Q: The target is a MobA-like NTP transferase domain-containing protein from Alteromonadales.

Target sequence: MNAALFNQGCLGVVLAGGKSSRMGSNKALLMRNKTAVNGQENMLSFSKNLLKNIGINNIVVSGSTDGIDVNSENFVTDQFAELGPMGGIYSVIKKYQPKSLLILPVDLPLMTKETLAQLKIKGELAQKACFFSDHFLPLYLPNNAFVEQFFTTHFLQYLQDNKGALSEKNNPNKNGPSIRSMFAQVPHQVLAVKSPQCLFNTNTPQEWQQAQQRFSV

Starting minibinder: NMYEKMANTSYQLAKVLLEIGDEDDLEWELSSMRRRIREGDPEQKRIYQEYYDKFMKYQEEFLAQ

Computed backbone of the complex, before any changes:
Amino acid sequence: MNAALFNQGCLGVVLAGGKSSRMGSNKALLMRNKTAVNGQENMLSFSKNLLKNIGINNIVVSGSTDGIDVNSENFVTDQFAELGPMGGIYSVIKKYQPKSLLILPVDLPLMTKETLAQLKIKGELAQKACFFSDHFLPLYLPNNAFVEQFFTTHFLQYLQDNKGALSEKNNPNKNGPSIRSMFAQVPHQVLAVKSPQCLFNTNTPQEWQQAQQRFSV
Amino acid sequence: NMYEKMANTSYQLAKVLLEIGDEDDLEWELSSMRRRIREGDPEQKRIYQEYYDKFMKYQEEFLAQ
Repeated sequence: MNAALFNQGCLGVVLAGGKSSRMGSNKALLMRNKTAVNGQENMLSFSKNLLKNIGINNIVVSGSTDGIDVNSENFVTDQFAELGPMGGIYSVIKKYQPKSLLILPVDLPLMTKETLAQLKIKGELAQKACFFSDHFLPLYLPNNAFVEQFFTTHFLQYLQDNKGALSEKNNPNKNGPSIRSMFAQVPHQVLAVKSPQCLFNTNTPQEWQQAQQRFSV
Repeated sequence: NMYEKMANTSYQLAKVLLEIGDEDDLEWELSSMRRRIREGDPEQKRIYQEYYDKFMKYQEEFLAQ
């Protein structure tokens, strides 16, 4: 048997899920303009560098996104792509069995290392899931019994209901378990953020343009 | 009892995974149960051992048809 890959500390996870229809292109590959000294990074590299800058050395990329060089990344294919971000998180947990995760989506171009460090520190001290008010991502997630029960229960329900098939298409908003539903079952702590613009996410070209104006000094 | 719910859920999942032939996910689930038996507190160890033994008996019967 191959020795299991495992992370002795917090595993960094960048959620680079599939194309947004509203954006029209892969958000992970959007280039940040007029970044000061180094200047030449896309959102995937920016997100990974934020995690590295707070001391997370093991980083994986989750998603089914084309255009990413999977040979240069620790890429985890989302085995439950129709289940959104929860499917990606579950795929990472199944593969690596980490003790904890810090999960960062690629659509936060104004995120700072200071804000992420706050999240990681508070989550580690509390040993609870931790996120900012009104924003379930980024997320510190300890891989504890409650988290395991949540995923195990939903995976079991998925298998029993459809033998791996999704439910019938009579509700376009039905996408499997929501991240909100996890926090009905999993102990968590909600943090206030000092600079709410760090949490501005970009789902449309207009939102991306707004974020770009804030890159300028 | 939360440990009882967790162990029973893991047991039910392991049974379904065995039945559909998903060997990789089954081994992941069994490895997780074994970790609980090895590293858990005494109550958790006892409960997970009980459900693990139930699964091993089920697996023996399932494979024997």

A: All structures and binding outcomes here are computed predictions, not measurements.

Q: What happens on changing the binder's methionine 2 to tyrosine and threonine 9 to tyrosine?

A: The variant ranks far worse than the start, which remains the baseline. Met2 lay against the target's Phe146 and Gln149, and Thr9 hydrogen-bonded to Gln149. The rings may not fit, but the variant cannot be placed reliably.

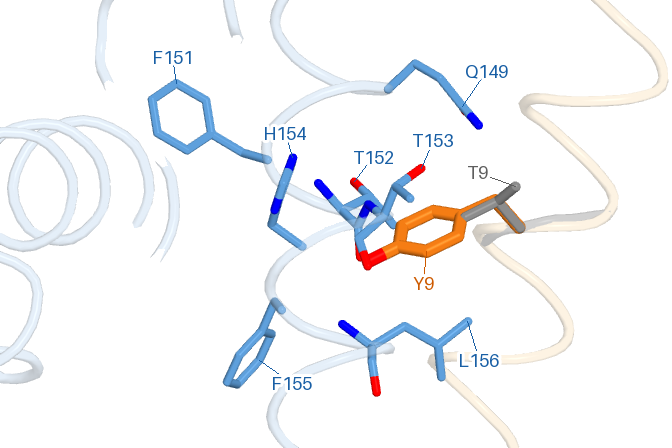
Threonine 9 to tyrosine, overlaid on the earlier pose, with the old side chain gray, the new orange, and target residues including Gln149 and Thr152 blue. Dashes in these pictures mark polar contacts in a single prediction; the text goes by what most predictions agree on, which may be fewer bonds.

Q: What about valine 16 to isoleucine with leucine 17 to phenylalanine?

A: This pair is predicted to bind far worse. The original residues touched the target's Phe155, Leu156 and Leu159. Larger side chains may crowd that hydrophobic patch, though no dependable pose confirms it.

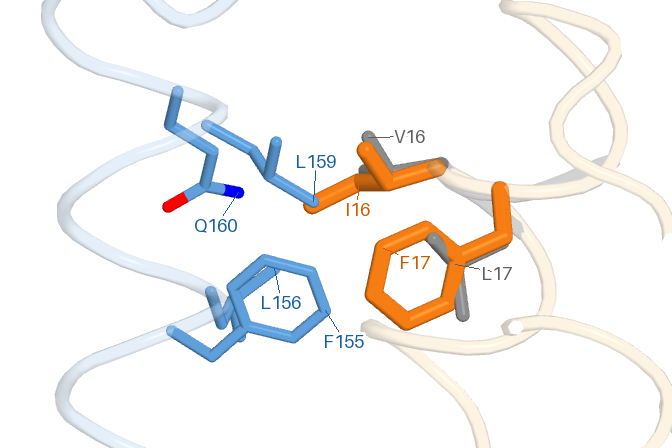
Valine 16 to isoleucine and leucine 17 to phenylalanine, overlaid on the earlier pose beside target Phe155, Leu156 and Leu159.

Q: And tryptophan 28 to tyrosine?

A: It ranks better and becomes the baseline. Tyrosine keeps contact with the target's Lys94 and Gln97 but gives up tryptophan's hydrogen bond to the Lys94 backbone. The smaller ring may simply fit more comfortably.

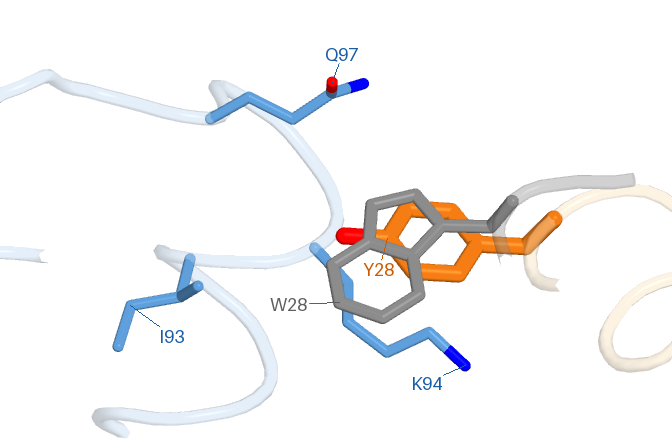
Tryptophan 28 to tyrosine, with target Ile93, Lys94 and Gln97.

Q: How does lysine 5 to glutamate fare with arginine 36 to phenylalanine?

A: The modelled interaction gets weaker, so the baseline stands. Position 5 still only grazes the target's Gln149. Phe36 trades a salt bridge with target Glu148 for packing against Asn144, Ala145 and Glu148. Either substitution could be responsible.

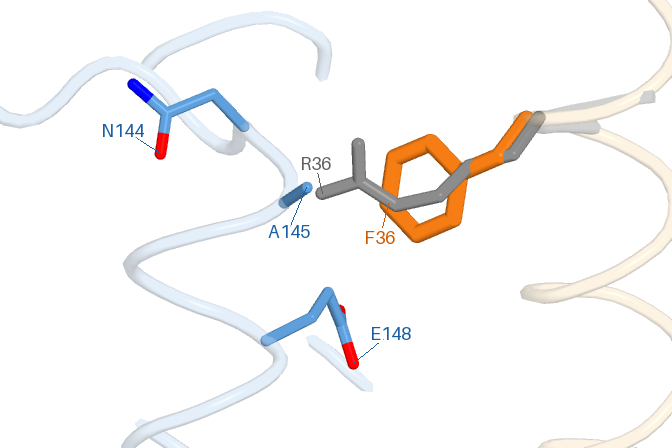
Arginine 36 to phenylalanine near target Asn144, Ala145 and Glu148, with the old binder overlaid on the new pose.

Q: Suppose arginine 36 to phenylalanine comes with aspartate 25 to asparagine instead?

A: That variant is predicted to bind better, and both substitutions carry forward. Phe36 makes the same contacts as in the previous variant. Asn25 replaces a salt bridge to target Lys94 with a hydrogen bond and touches Phe80 as well as Phe155, while the binder's Asp24 takes over the bridge. A neutral amide may suit those aromatic neighbours, although its effect is not isolated.

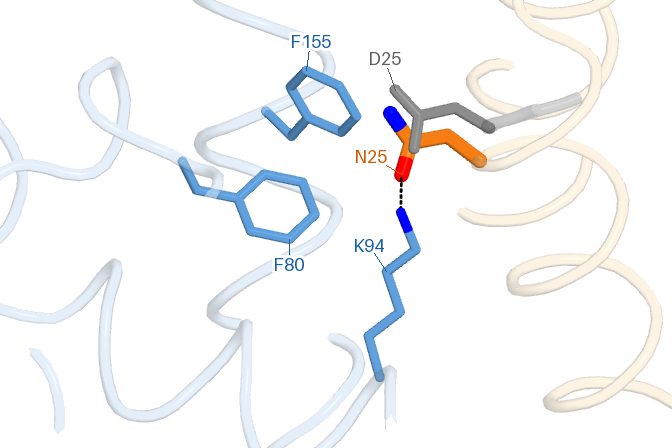
Aspartate 25 to asparagine, with target Phe80, Lys94 and Phe155.

Q: What does arginine 35 to serine do?

A: It is predicted to diminish binding sharply. Arg35 hydrogen-bonded to the backbone of target Asn143, whereas serine, probably too short to reach, makes no lasting contact.

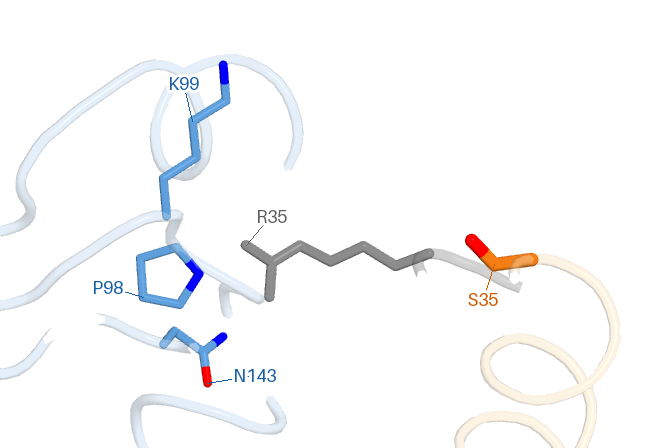
Arginine 35 to serine, with target Pro98, Lys99 and Asn143.

Q: And methionine 6 to asparagine?

A: This ranks far worse. Met6 rested against the target's Ala145, Phe146 and Gln149, and asparagine keeps only Gln149. A short polar group seems poorly suited to covering the two hydrophobic residues.

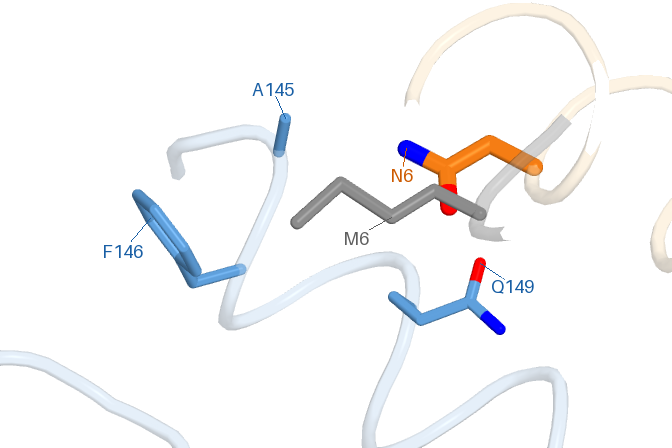
Methionine 6 to asparagine, with target Ala145, Phe146 and Gln149.

Q: What comes of glutamine 12 to phenylalanine plus arginine 35 to glutamate?

A: The modelled interaction gets much weaker. Phe12 meets target Leu156 more fully than glutamine did, but the binder sits differently, with Glu35 against target Met1 and Phe6. Losing the bond to Asn143 may contribute, as the serine variant suggests.

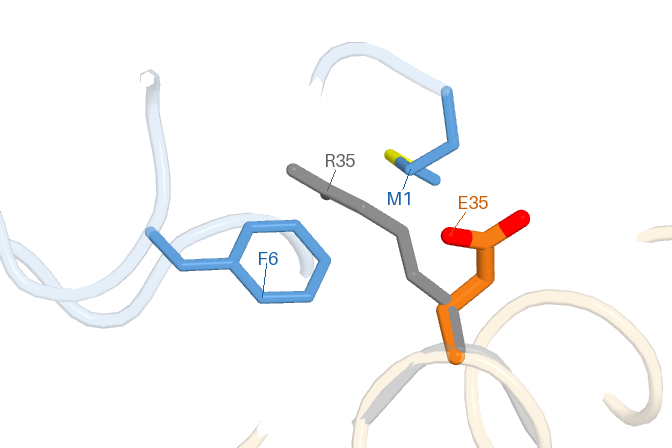
Arginine 35 to glutamate near target Met1 and Phe6, with the old binder overlaid on the new pose.

Q: How about aspartate 24 to glutamate and serine 31 to tyrosine?

A: Together they rank worse. Tyr31 keeps serine's hydrogen bond to target Gln97 and adds packing there, but Glu24 loses the salt bridge to Lys94. Side-chain length may matter at 24, even with the charge preserved.

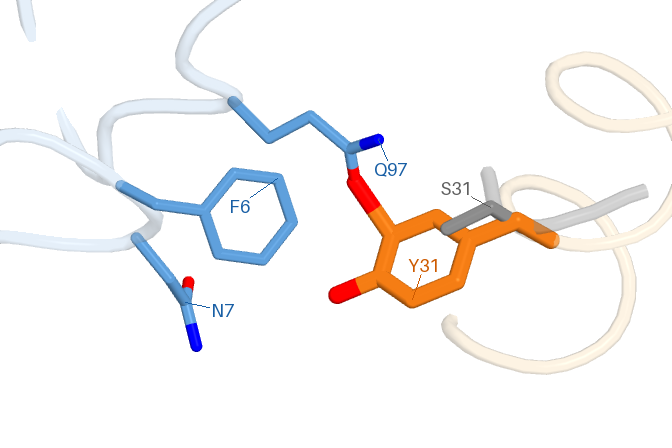
Serine 31 to tyrosine, with target Phe6, Asn7 and Gln97.

Q: And isoleucine 20 to leucine with serine 31 to glutamate?

A: The variant is predicted to bind worse. Leu20 makes fuller contact with the target's Leu159 and Gly164, but Glu31 loses the hydrogen bond to Gln97, and the binder's Asp24 loses its salt bridge. Those polar losses may outweigh the added packing.

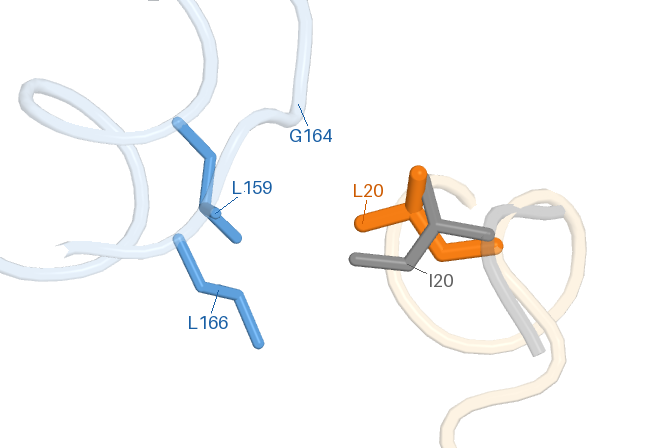
Isoleucine 20 to leucine, with target Leu159, Gly164 and Leu166.

Q: What follows from asparagine 25 to aspartate and tyrosine 28 to glutamate?

A: They rank far worse. Tyr28 touched the target's Tyr90, Ile93, Lys94 and Gln97 and hydrogen-bonded to Glu148, while Asn25 bonded to Lys94. Glutamate removes the ring and could repel Glu148, but the new pose is too uncertain to tell.

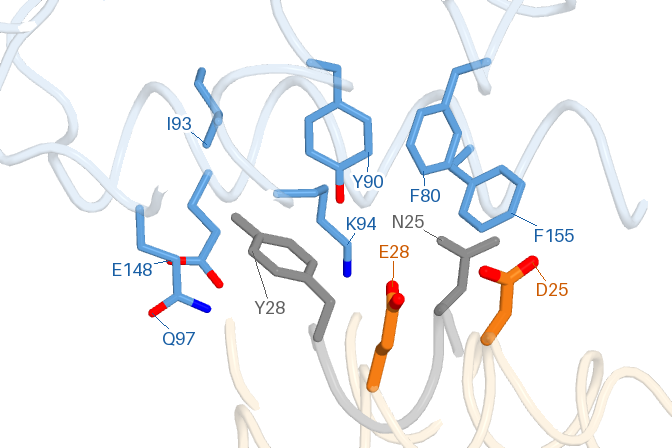
Tyrosine 28 to glutamate and asparagine 25 to aspartate, with target Phe80, Tyr90, Lys94 and Glu148.

Q: What about lysine 5 to tyrosine with glutamine 44 to methionine?

A: They are predicted to boost binding, and both join the baseline. The old residues only brushed the target, whereas Tyr5 lies against its Gln149 and Met44, on the binder's third helix, against its Ala145. Binder Ile20 and Ser32 also gain contacts. Broader packing plausibly helps, though the credit cannot be divided.

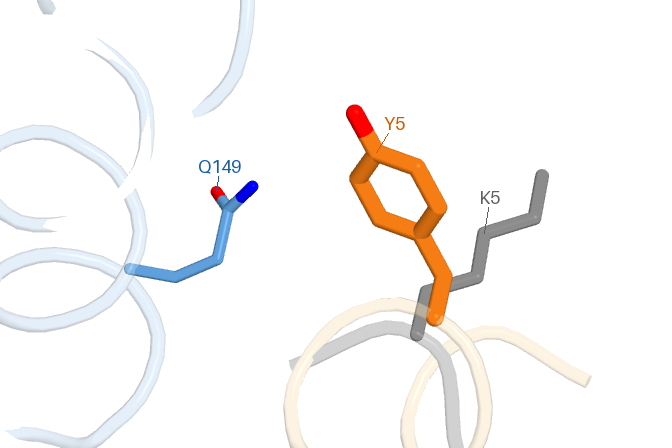
Lysine 5 to tyrosine, with target Gln149.

Q: And phenylalanine 36 to tyrosine?

A: The modelled interaction becomes far weaker. Tyr36 hydrogen-bonds to target Glu148 and still touches Ala145, but loses its packing against Asn144 and Glu148. The binder's Asp24 salt bridge also disappears, so accommodating the hydroxyl may shift the second helix.

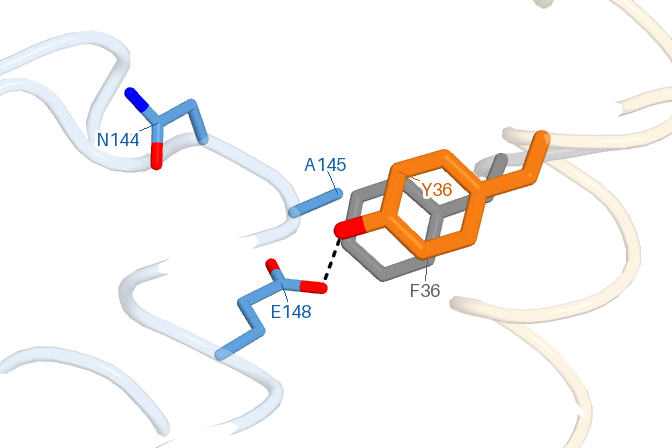
Phenylalanine 36 to tyrosine, with target Asn144, Ala145 and Glu148.

Q: How do valine 16 to phenylalanine and tyrosine 28 to glutamine fare?

A: This variant ranks far worse. Val16 touched target Leu159, where a ring may be too bulky, and glutamine lacks the aromatic face that Tyr28 offered target Tyr90 and Lys94. Without a trustworthy pose, both explanations are tentative.

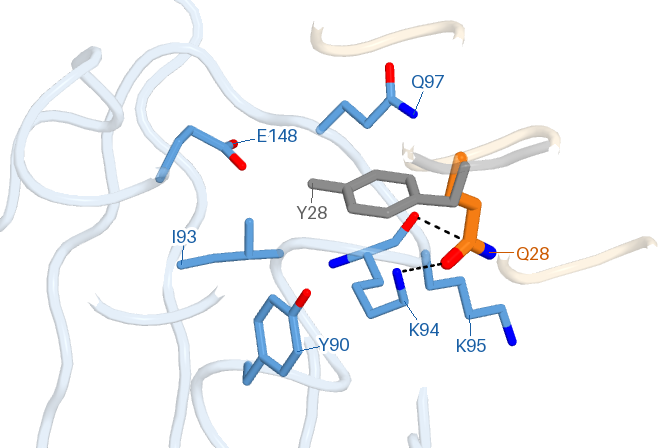
Tyrosine 28 to glutamine, with target Tyr90, Lys94, Gln97 and Glu148.

Q: What of tyrosine 28 to phenylalanine with phenylalanine 36 to arginine?

A: Binding is predicted to be much worse. Phe28 keeps most ring contacts but cannot hydrogen-bond to target Glu148. Arg36 regains its salt bridge to Glu148 and bonds to the Asn143 backbone, while the binder's Arg35 loses that bond. The arginines may compete, or the missing hydroxyl may matter more.

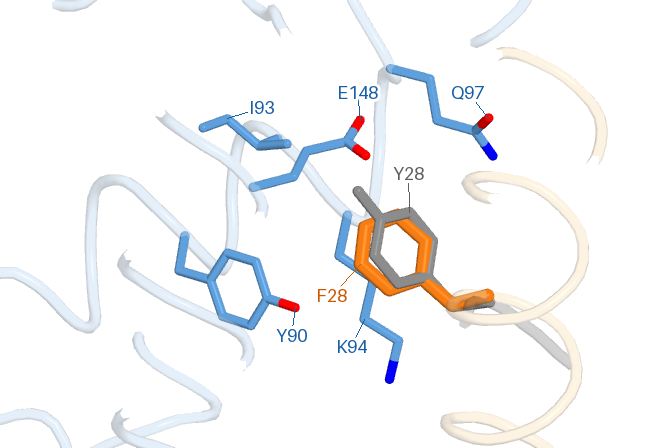
Tyrosine 28 to phenylalanine, with target Tyr90, Ile93, Lys94, Gln97 and Glu148.

Q: And aspartate 24 to tyrosine with tyrosine 28 to glutamate?

A: The pair ranks far worse, leaving the baseline unchanged. It removes both the charge that paired with target Lys94 and the ring that lay against it, which may explain why no convincing pose emerges.

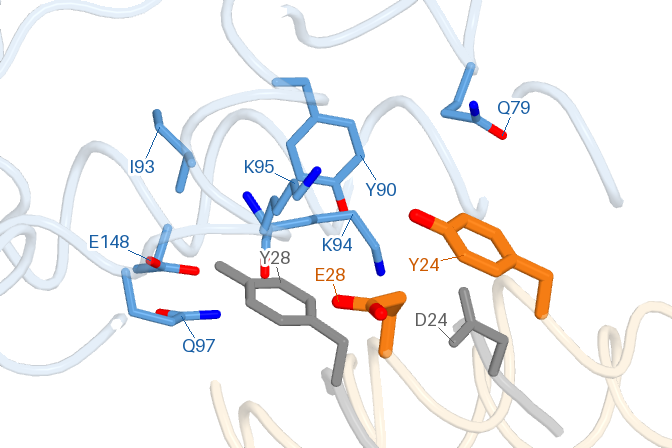
Tyrosine 28 to glutamate and aspartate 24 to tyrosine, with target Gln79, Tyr90, Lys94 and Glu148.

Q: Which design ranks best overall?

A: The one carrying Tyr5, Asn25, Tyr28, Phe36 and Met44. It is predicted to bind far better than the start, with a confidently modelled interface.

Its sequence: NMYEYMANTSYQLAKVLLEIGDEDNLEYELSSMRRFIREGDPEMKRIYQEYYDKFMKYQEEFLAQ

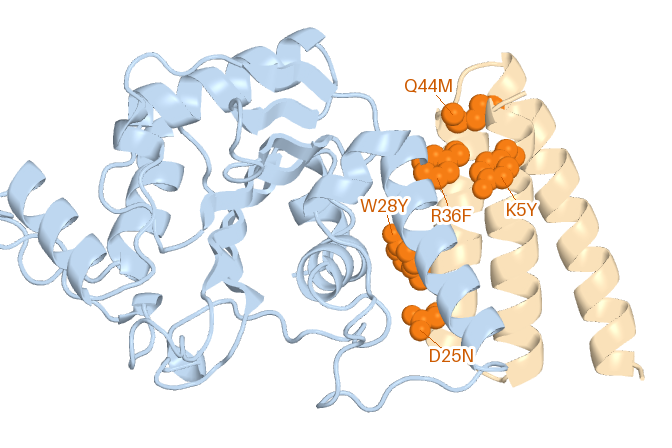
The whole complex, with the target pale blue, the binder pale orange and side chains that differ from the start as orange spheres.

Q: What does this target want from a binder?

A: On the binder's first helix, the predictions favor hydrophobic coverage: Met6 over target Ala145 and Phe146, and Leu13, Val16 and Leu17 along target Phe155, Leu156 and Leu159. Binder Tyr5 and the third helix's Met44, favored as a pair, extend that surface.

On the second helix, they favor Asp24 and a neutral Asn25 at target Lys94, a tyrosine at 28 that both packs and bonds to target Glu148, a long Arg35 reaching the target backbone, and phenylalanine over tyrosine at 36.

They disfavor short polar residues at 6 and 35. Extra bulk at 9, 16 and 17 and nonaromatic residues at 28 also look risky, though that evidence comes only from paired substitutions.